A phenylalanine on a helix, with valines and a leucine nearby, marks this site on an actinomycete YlxR domain-containing protein. Arginines and exposed backbone border the hydrophobic patch.

Target sequence: MRTCVGCRSRDLRSDLVRLVARTDDGPAGAAQTAVLVVDVRRSLPGRGAWLHPRMRCLELAERRHAFPRALRLRSALDASGVRQFLVGLGAE

Starting nanobody: QLQLVESGGGLVQAGGSMRLSCAASGTIDDYIMGWHRQAPGKQRELVAKIFRSFTRYDDSVKGRFTISRDNTKNTVYLQMNSLKVEDTAVYYCAAHNVNNGAPSYWGQGTQVTVSS

Structure prediction before any mutation:
């Protein structure tokens, strides 16, 4: 069981996706923007956040500023990759 | 690296049913799997996607088509019911990583022809 960071409901891990942040020092020089990625194999290092693969849950998480707290981030957050995944999957 | 082979296509009368299969050369657990189709003179379009238990369908096929998968056989299926002449197309199996915007692997396609 894991808690969705968007809607705060508990659910099976199989019904949630794990998200991790990549906060590294990319050559682009974008100062300290963390990028959320979908951790398909649940194997990427670092703290994870769990999200229902629904656009509503992503939107709730963004409104509540849930990702920085869940991931212990001090930096700005780019969720565009997760948004693209949800749009591509057709999630509402 | 991942090879996809479609089967199950053919000729069917309108209103009929058909099931397509897509056999993968390796595990499909971590991919978004999907079916696309290309009708004569048209661009290839998405039909359905599946990632684990999550599915998506194009509006034109909702309620008629069902995508499913069997991870023990590394196979994806498309059950097509209530077929229409407009469903006539070459159907392609596709796979991509969740972090990619487009499929990385395609099958060769299987023809589905719906006659009135």
């Amino acid at each position: 069981m894991r808690t969705c960071v968007g809607c705060r409901s508990r659910d099976l891990r199989s019904d949630l996706v794990r998200l991790v942040a990549r906060t590294d020092d990319g050559p682009a020089g974008a100062a300290q923007t963390a990028v959320l990625v979908v951790d398909v194999r649940r194997s990427l290092p670092g703290r994870g956040a769990w999200l229902h693969p629904r656009m509503r849950c992503l939107e709730l998480a963004e409104r509540r500023h849930a990702f920085p707290r869940a991931l212990r981030l001090r930096s700005a957050l780019d969720a565009s990759g997760v948004r693209q995944f949800l749009v591509g999957l057709g999630a509402e | 690296q991942l090879q996809l082979v479609e089967s199950g296509g053919g000729l069917v009368q309108a209103g009929g049913s058909m099931r397509l299969s897509c056999a993968a050369s390796g595990t499909i657990d971590d991919y978004i799997m999907g079916w696309h189709r290309q009708a004569p003179g048209k661009q290839r379009e998405l039909v359905a996607k599946i990632f684990r238990s999550f599915t998506r369908y194009d509006d034109s096929v909702k309620g008629r088509f069902t995508i499913s998968r069997d991870n023990t056989k590394n196979t994806v299926y498309l059950q097509m019911n209530s077929l229409k002449v407009e469903d006539t197309a070459v159907y392609y199996c596709a796979a991509h990583n969740v972090n990619n915007g487009a499929p990385s692997y395609w099958g060769q396609g299987t023809q589905v022809t719906v006659s009135s």

All structures and effects on binding are computed rather than measured, and may be mistaken. Numbering runs sequentially along each chain. Each candidate is made from the incumbent, the best design so far. Mutated residues are the binder's, and the residues they touch are the target's.

## Candidate 1

Asp30Asn, Arg52Gly and His96Gln come together. In CDR1, Asp30 touches Val40 and forms a salt bridge with Arg41. In CDR2, Arg52 hydrogen-bonds to the Leu16 backbone, while His96 in CDR3 has no lasting partner.

The modelled interaction is essentially unchanged, so the start remains the incumbent. Asn30 and Gly52 lose contact, and Gln96 grazes Gly88. Removing a positive charge near target Arg42 may offset the losses.

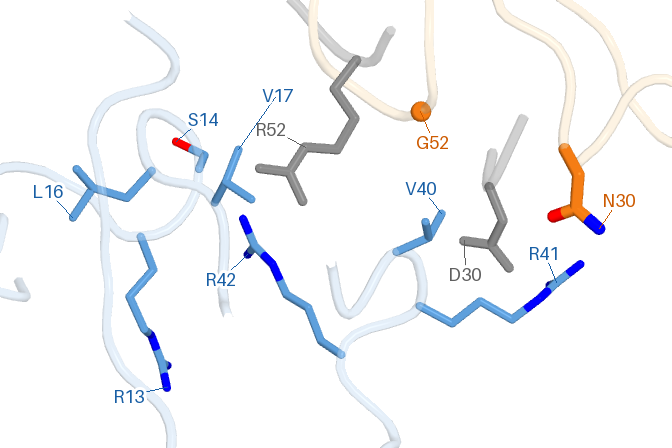
Arg52Gly and Asp30Asn, old side chains in gray and new in orange, with target Leu16, Arg41 and Arg42 in blue. These views use one predicted model apiece and draw its polar contacts as dashes; the text counts only contacts that most of the models share.

## Candidate 2

Arg52Trp, Arg56Tyr and Asn99Ser replace the arginine bonded to Leu16, an arginine resting against Gly90, and an unengaged asparagine. The modelled interaction gets weaker. The binder cannot be placed reliably, so contacts offer no explanation.

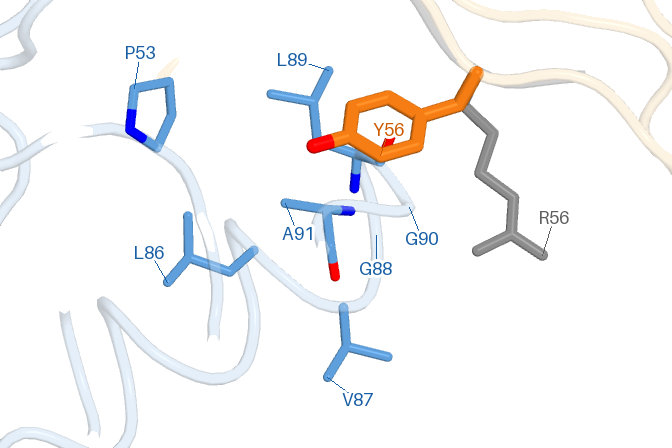
Arg56Tyr, laid onto the earlier pose, near target Leu89 and Gly90.

## Candidate 3

Asp30Leu removes the salt bridge to Arg41, Phe51Tyr alters a ring lying against Val40 and Phe85, and Ala102Gly trims a noncontacting residue.

A far stronger modelled interaction makes this the incumbent. The binder shifts, with Leu30 against Val40 and Arg41, and Tyr51 against Val17, Phe85 and Leu89. Binder Asp29 gains a salt bridge to Arg42. Leucine plausibly suits the valine and the arginine's hydrocarbon stem, though no mutation is isolated.

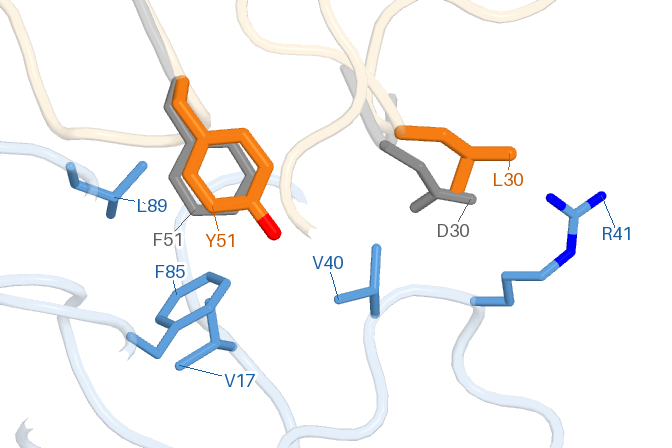
Phe51Tyr and Asp30Leu in the new pose, with target Val17, Val40, Arg41 and Phe85.

## Candidate 4

Tyr51Phe takes the hydroxyl off the ring beside Val17, Phe85 and Leu89. The modelled interaction strengthens, and the mutation is kept. Phe51 retains all three neighbours, which probably favor a wholly nonpolar ring. The preceding gain therefore seems to come from Asp30Leu, Ala102Gly or both.

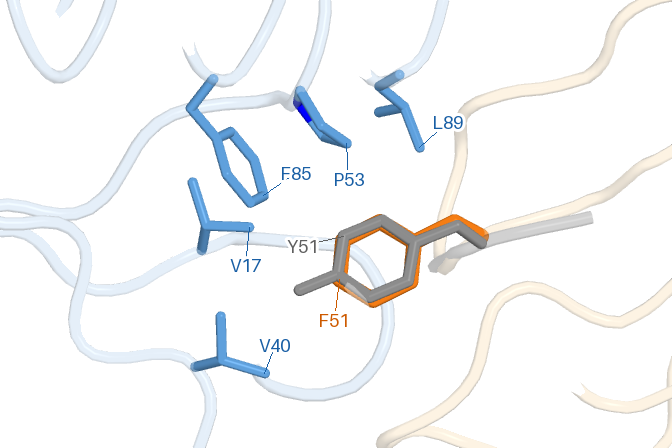
Tyr51Phe among target Val17, Phe85 and Leu89.

## Candidate 5

Arg52Trp replaces a residue that now touches Ser14 and Asp15 and hydrogen-bonds to the backbones of Leu16 and Val40.

The modelled interaction becomes far weaker. Trp52 lies against Val40 and Arg41 in a shifted pose, and binder Phe51 leaves Val17. Tryptophan probably cannot reproduce arginine's spread of hydrogen-bond donors.

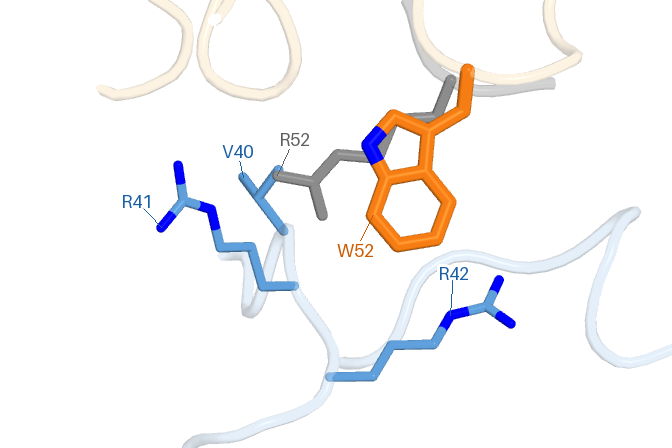
Arg52Trp in the new pose, beside target Val40, Arg41 and Arg42.

## Candidate 6

Met33Ser changes a noncontacting residue, Phe51Tyr returns the hydroxyl to the hydrophobic patch, and Arg52Gly removes the side chain reaching Leu16 and Val40.

Together they greatly weaken the modelled interaction. Gly52 loses contact, and Tyr51 moves to Val38, Val40 and Phe85. Since candidate 1 tolerates glycine, Arg52 may matter more in the incumbent's pose, although the other mutations could contribute.

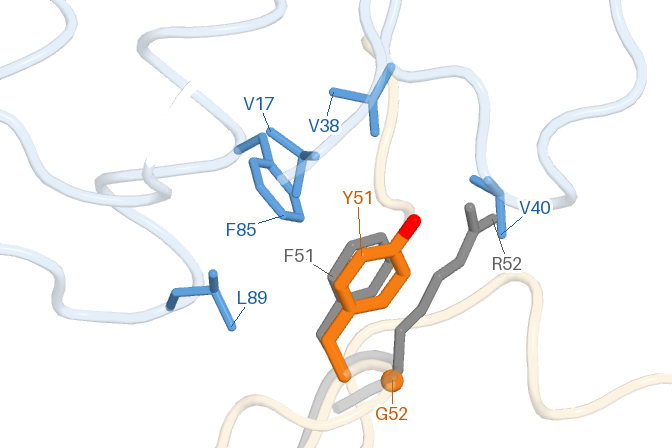
Phe51Tyr and Arg52Gly in the new pose, with target Val38, Val40 and Phe85.

## Candidate 7

Arg52Asp, Ser53Ile and Arg56His alter residues bonded to target backbone: Arg52 at Leu16 and Val40, Ser53 at Asp15, and Arg56 at Gly90. Arg56 also pairs with Glu92.

The modelled interaction is much weaker, and no dependable pose emerges. Lost hydrogen bonds are a plausible but unconfirmed cause.

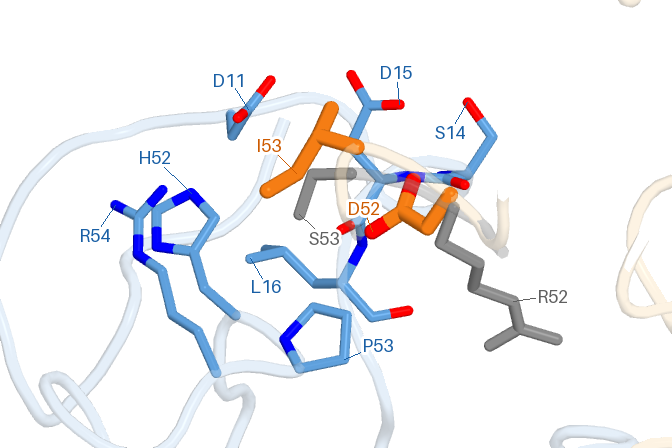
Arg52Asp and Ser53Ile, laid onto the earlier pose, near target Ser14, Asp15 and Leu16.

## Candidate 8

Leu30Tyr, Phe51Met and Phe54Met exchange hydrophobic side chains. Leu30 touches Val40 and Arg41, Phe51 occupies the patch, and Phe54 meets Pro53 and Leu89 through Ala91.

The modelled interaction weakens sharply. Tyr30 loses Val40, Met51 keeps only Leu89, and Met54 loses Gly90. Flexible methionines may cover this surface less well than rings, but the tyrosine could share responsibility.

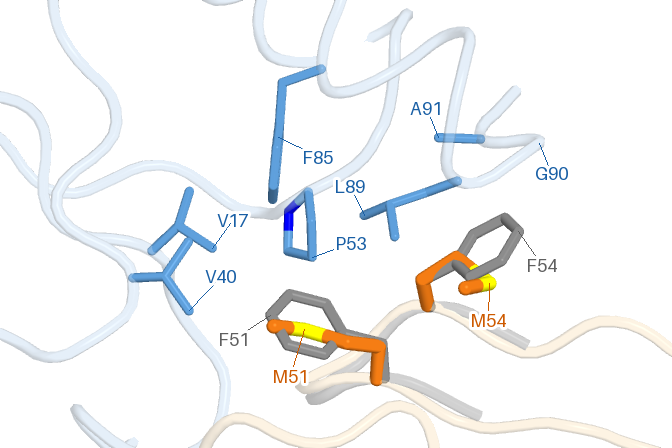
Phe54Met and Phe51Met with target Val17, Pro53, Phe85 and Leu89.

## Candidate 9

Phe51Leu, Arg52Lys and Arg56Asn replace the ring against Phe85 and the arginines reaching Leu16 and Gly90. The result is a far weaker modelled interaction, with uncertain placement. Keeping a positive charge at binder position 52 is apparently insufficient in this combination.

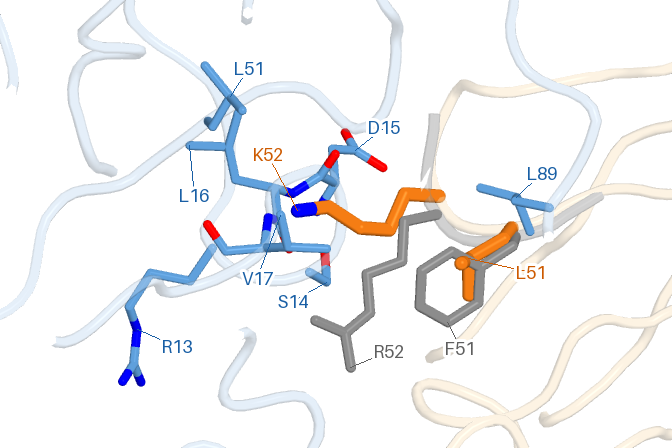
Arg52Lys and Phe51Leu, laid onto the earlier pose, near target Leu16, Val17 and Leu89.

## Candidate 10

Ser53Asn enlarges a residue that shares a backbone-to-backbone hydrogen bond with Asp15. The modelled interaction gets weaker. Asn53 bonds to Asp15 and the Ser14 backbone, but the main-chain pairing disappears and binder Phe51 slips off Val17. The new bonds may not repay that rearrangement.

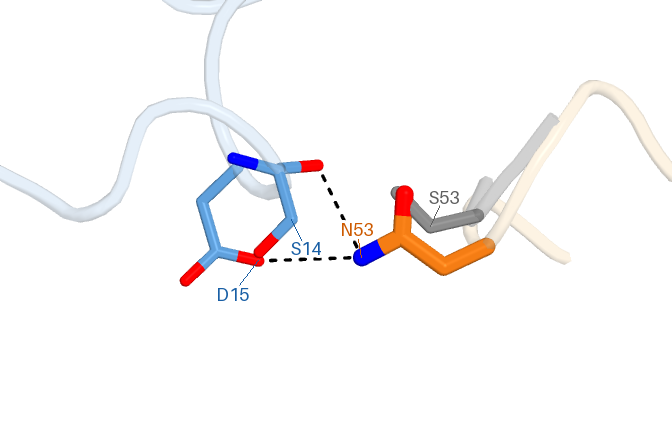
Ser53Asn in the new pose, beside target Ser14 and Asp15.

## Candidate 11

Phe51Tyr and Arg52Gly again alter the ring in the patch and the link to Leu16 and Val40, now with Pro103Asp at a noncontacting position.

The modelled interaction weakens greatly. Gly52 and Asp103 have no steady partners, Tyr51 shifts to Val40 and Phe85, and binder Ser53 loses its backbone pairing with Asp15. The resemblance to candidate 6 points toward the shared mutations.

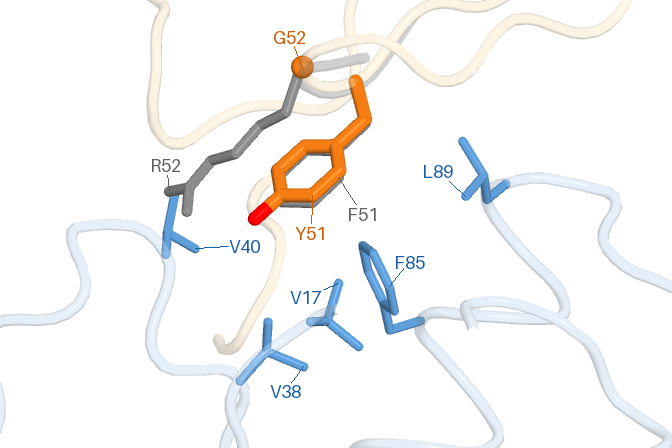
Phe51Tyr and Arg52Gly in the new pose, with target Val17, Val40 and Phe85.

## Candidate 12

Leu30Lys, Arg56Thr and Val98Asp change the residues contacting Val40 and Arg41, Gly90 and Glu92, and Phe85, respectively.

A much weaker modelled interaction follows, without a trustworthy structure. Lysine near target Arg41 and aspartate against an aromatic ring are both plausible liabilities.

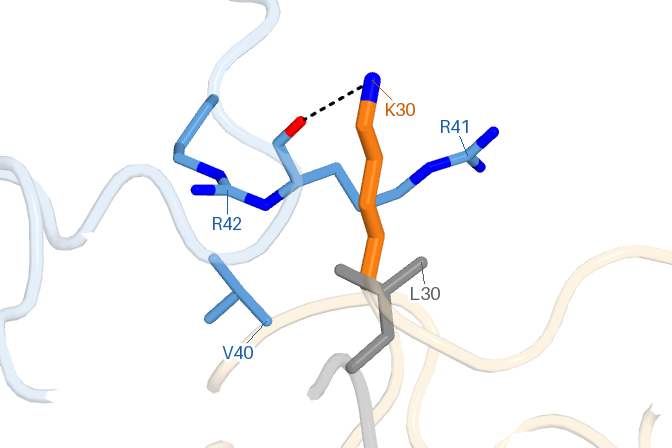
Leu30Lys near target Val40, Arg41 and Arg42.

## Candidate 13

Ser53Asn again replaces the serine paired with Asp15, joined by Gly101Ala and Pro103Asp at CDR3 positions with no lasting contacts.

The modelled interaction gets stronger, and all three pass into the new incumbent. Asn53 bonds to the Ser14 backbone, Ala101 brushes Gln84, and Asp103 remains unengaged. As the binder shifts, its Ile32 gains Phe85 and Gly88, and its Asp29 switches from Arg42 to Arg41. Comparison with candidate 10 suggests that one or both CDR3 mutations make the difference, though their sparse contacts do not explain how.

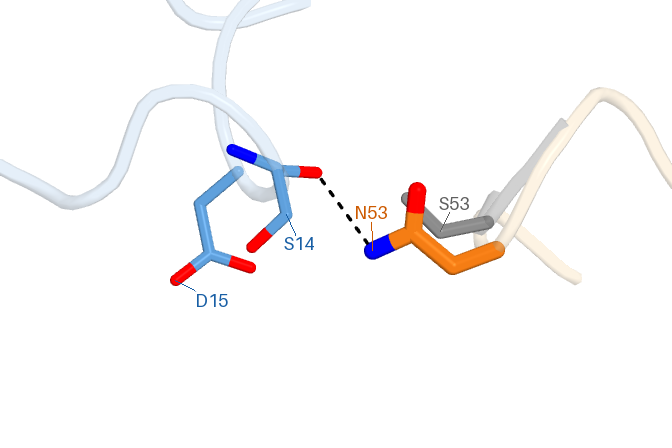
Ser53Asn in the new pose, with target Ser14 and Asp15.

## Candidate 14

Leu30Tyr, Lys49Phe and Asn99Tyr introduce aromatic rings. Leu30 touches Val40 and Arg41, while Lys49 and Asn99 hydrogen-bond to the backbones of Gly88 and Val38, respectively.

The modelled interaction is far weaker, and the pose is unresolved. Added bulk or lost hydrogen bonds could be responsible.

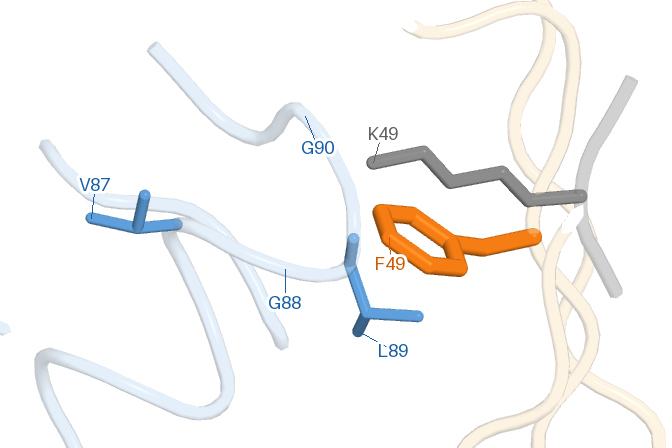
Lys49Phe near target Gly88 and Leu89.

## Candidate 15

Arg56Glu reverses the charge of a residue that rests against Gly90 and bonds to its backbone. This weakens the modelled interaction. Glu56 only skims Leu89 and Gly90, probably because it cannot donate that hydrogen bond and may be repelled by target Glu92.

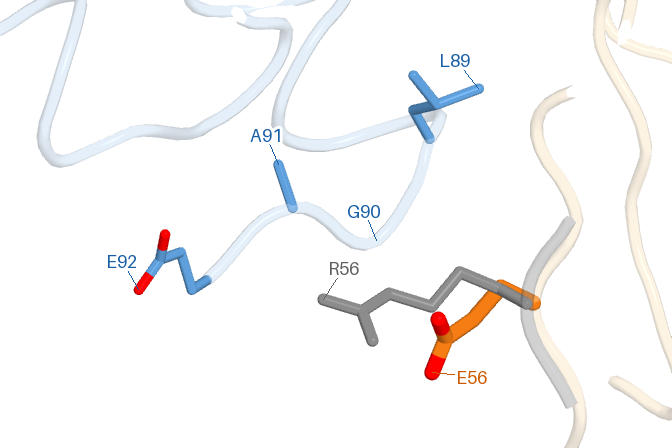
Arg56Glu beside target Leu89, Gly90 and Glu92.

## Candidate 16

Asn53Lys replaces the amide bonded to the Ser14 backbone. The modelled interaction comes out weaker. Lys53 touches Ser14 and forms a salt bridge with Asp15, but both it and binder Arg52 lose their bonds to the Ser14 backbone. The charge pair seems not to compensate.

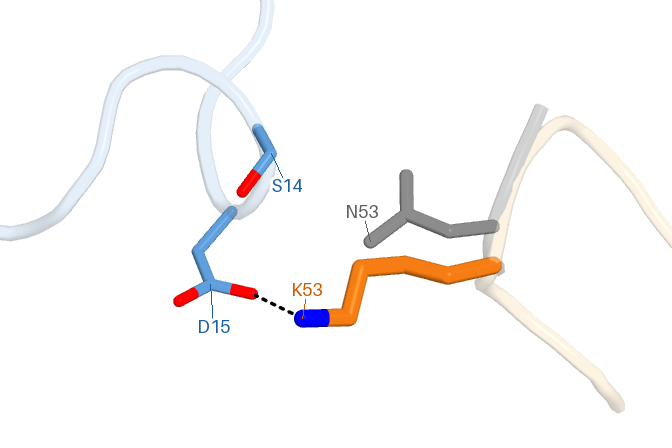
Asn53Lys beside target Ser14 and Asp15.

## Candidate 17

Arg56Lys shortens the side chain bonded to Gly90 while keeping its charge. The modelled interaction holds about level, and the incumbent stays. Lys56 makes only glancing contact with Leu89, Gly90 and Glu92. Alongside candidate 15, this suggests that charge matters more here than the particular hydrogen bond.

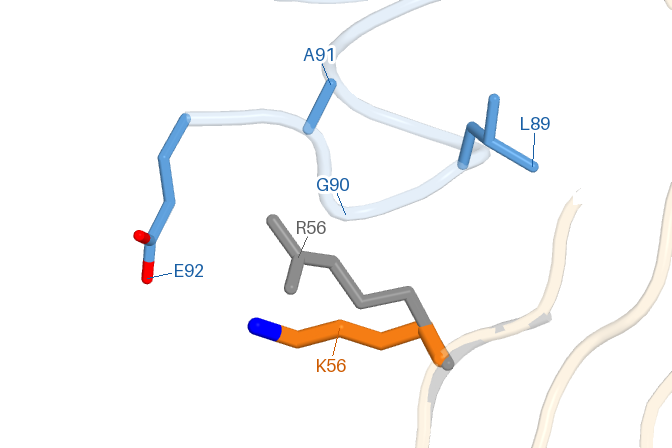
Arg56Lys beside target Leu89, Gly90 and Glu92.

## What the predictions favor

Candidate 13 is the best overall, with a far stronger modelled interaction than the start. It carries Asp30Leu, Ser53Asn, Gly101Ala, Ala102Gly and Pro103Asp.

Final sequence: QLQLVESGGGLVQAGGSMRLSCAASGTIDLYIMGWHRQAPGKQRELVAKIFRNFTRYDDSVKGRFTISRDNTKNTVYLQMNSLKVEDTAVYYCAAHNVNNAGDSYWGQGTQVTVSS

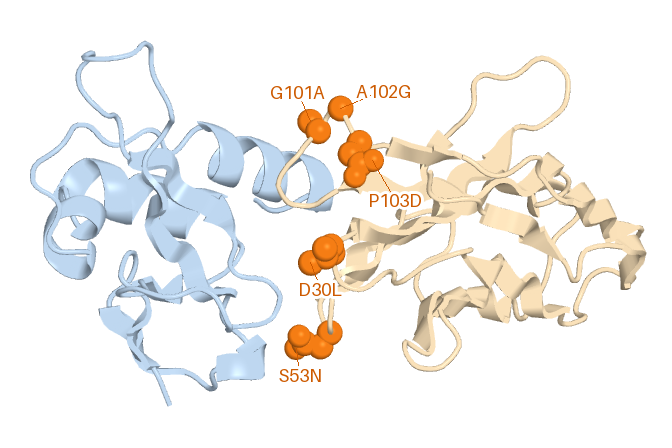
The final complex, with the target pale blue, the binder pale orange and side chains differing from the start as orange spheres.

The predictions favor a nonpolar centre over target Val40, Phe85 and Leu89, supplied by binder Leu30, Ile32, Phe51, Phe54 and Val98, with phenylalanine preferred to tyrosine at 51. Around it, binder Lys49, Arg52, Asn53 and Asn99 hydrogen-bond to target backbone, and Asp29 pairs with target Arg41. Binder position 56 accepts arginine or lysine, while asparagine at 53 is favored only alongside the CDR3 mutations.

They disfavor tryptophan at binder position 52, lysine at 53 and glutamate at 56. Combined mutations also argue, less directly, against putting charges in the nonpolar centre or replacing the surrounding hydrogen-bond donors with aromatic rings.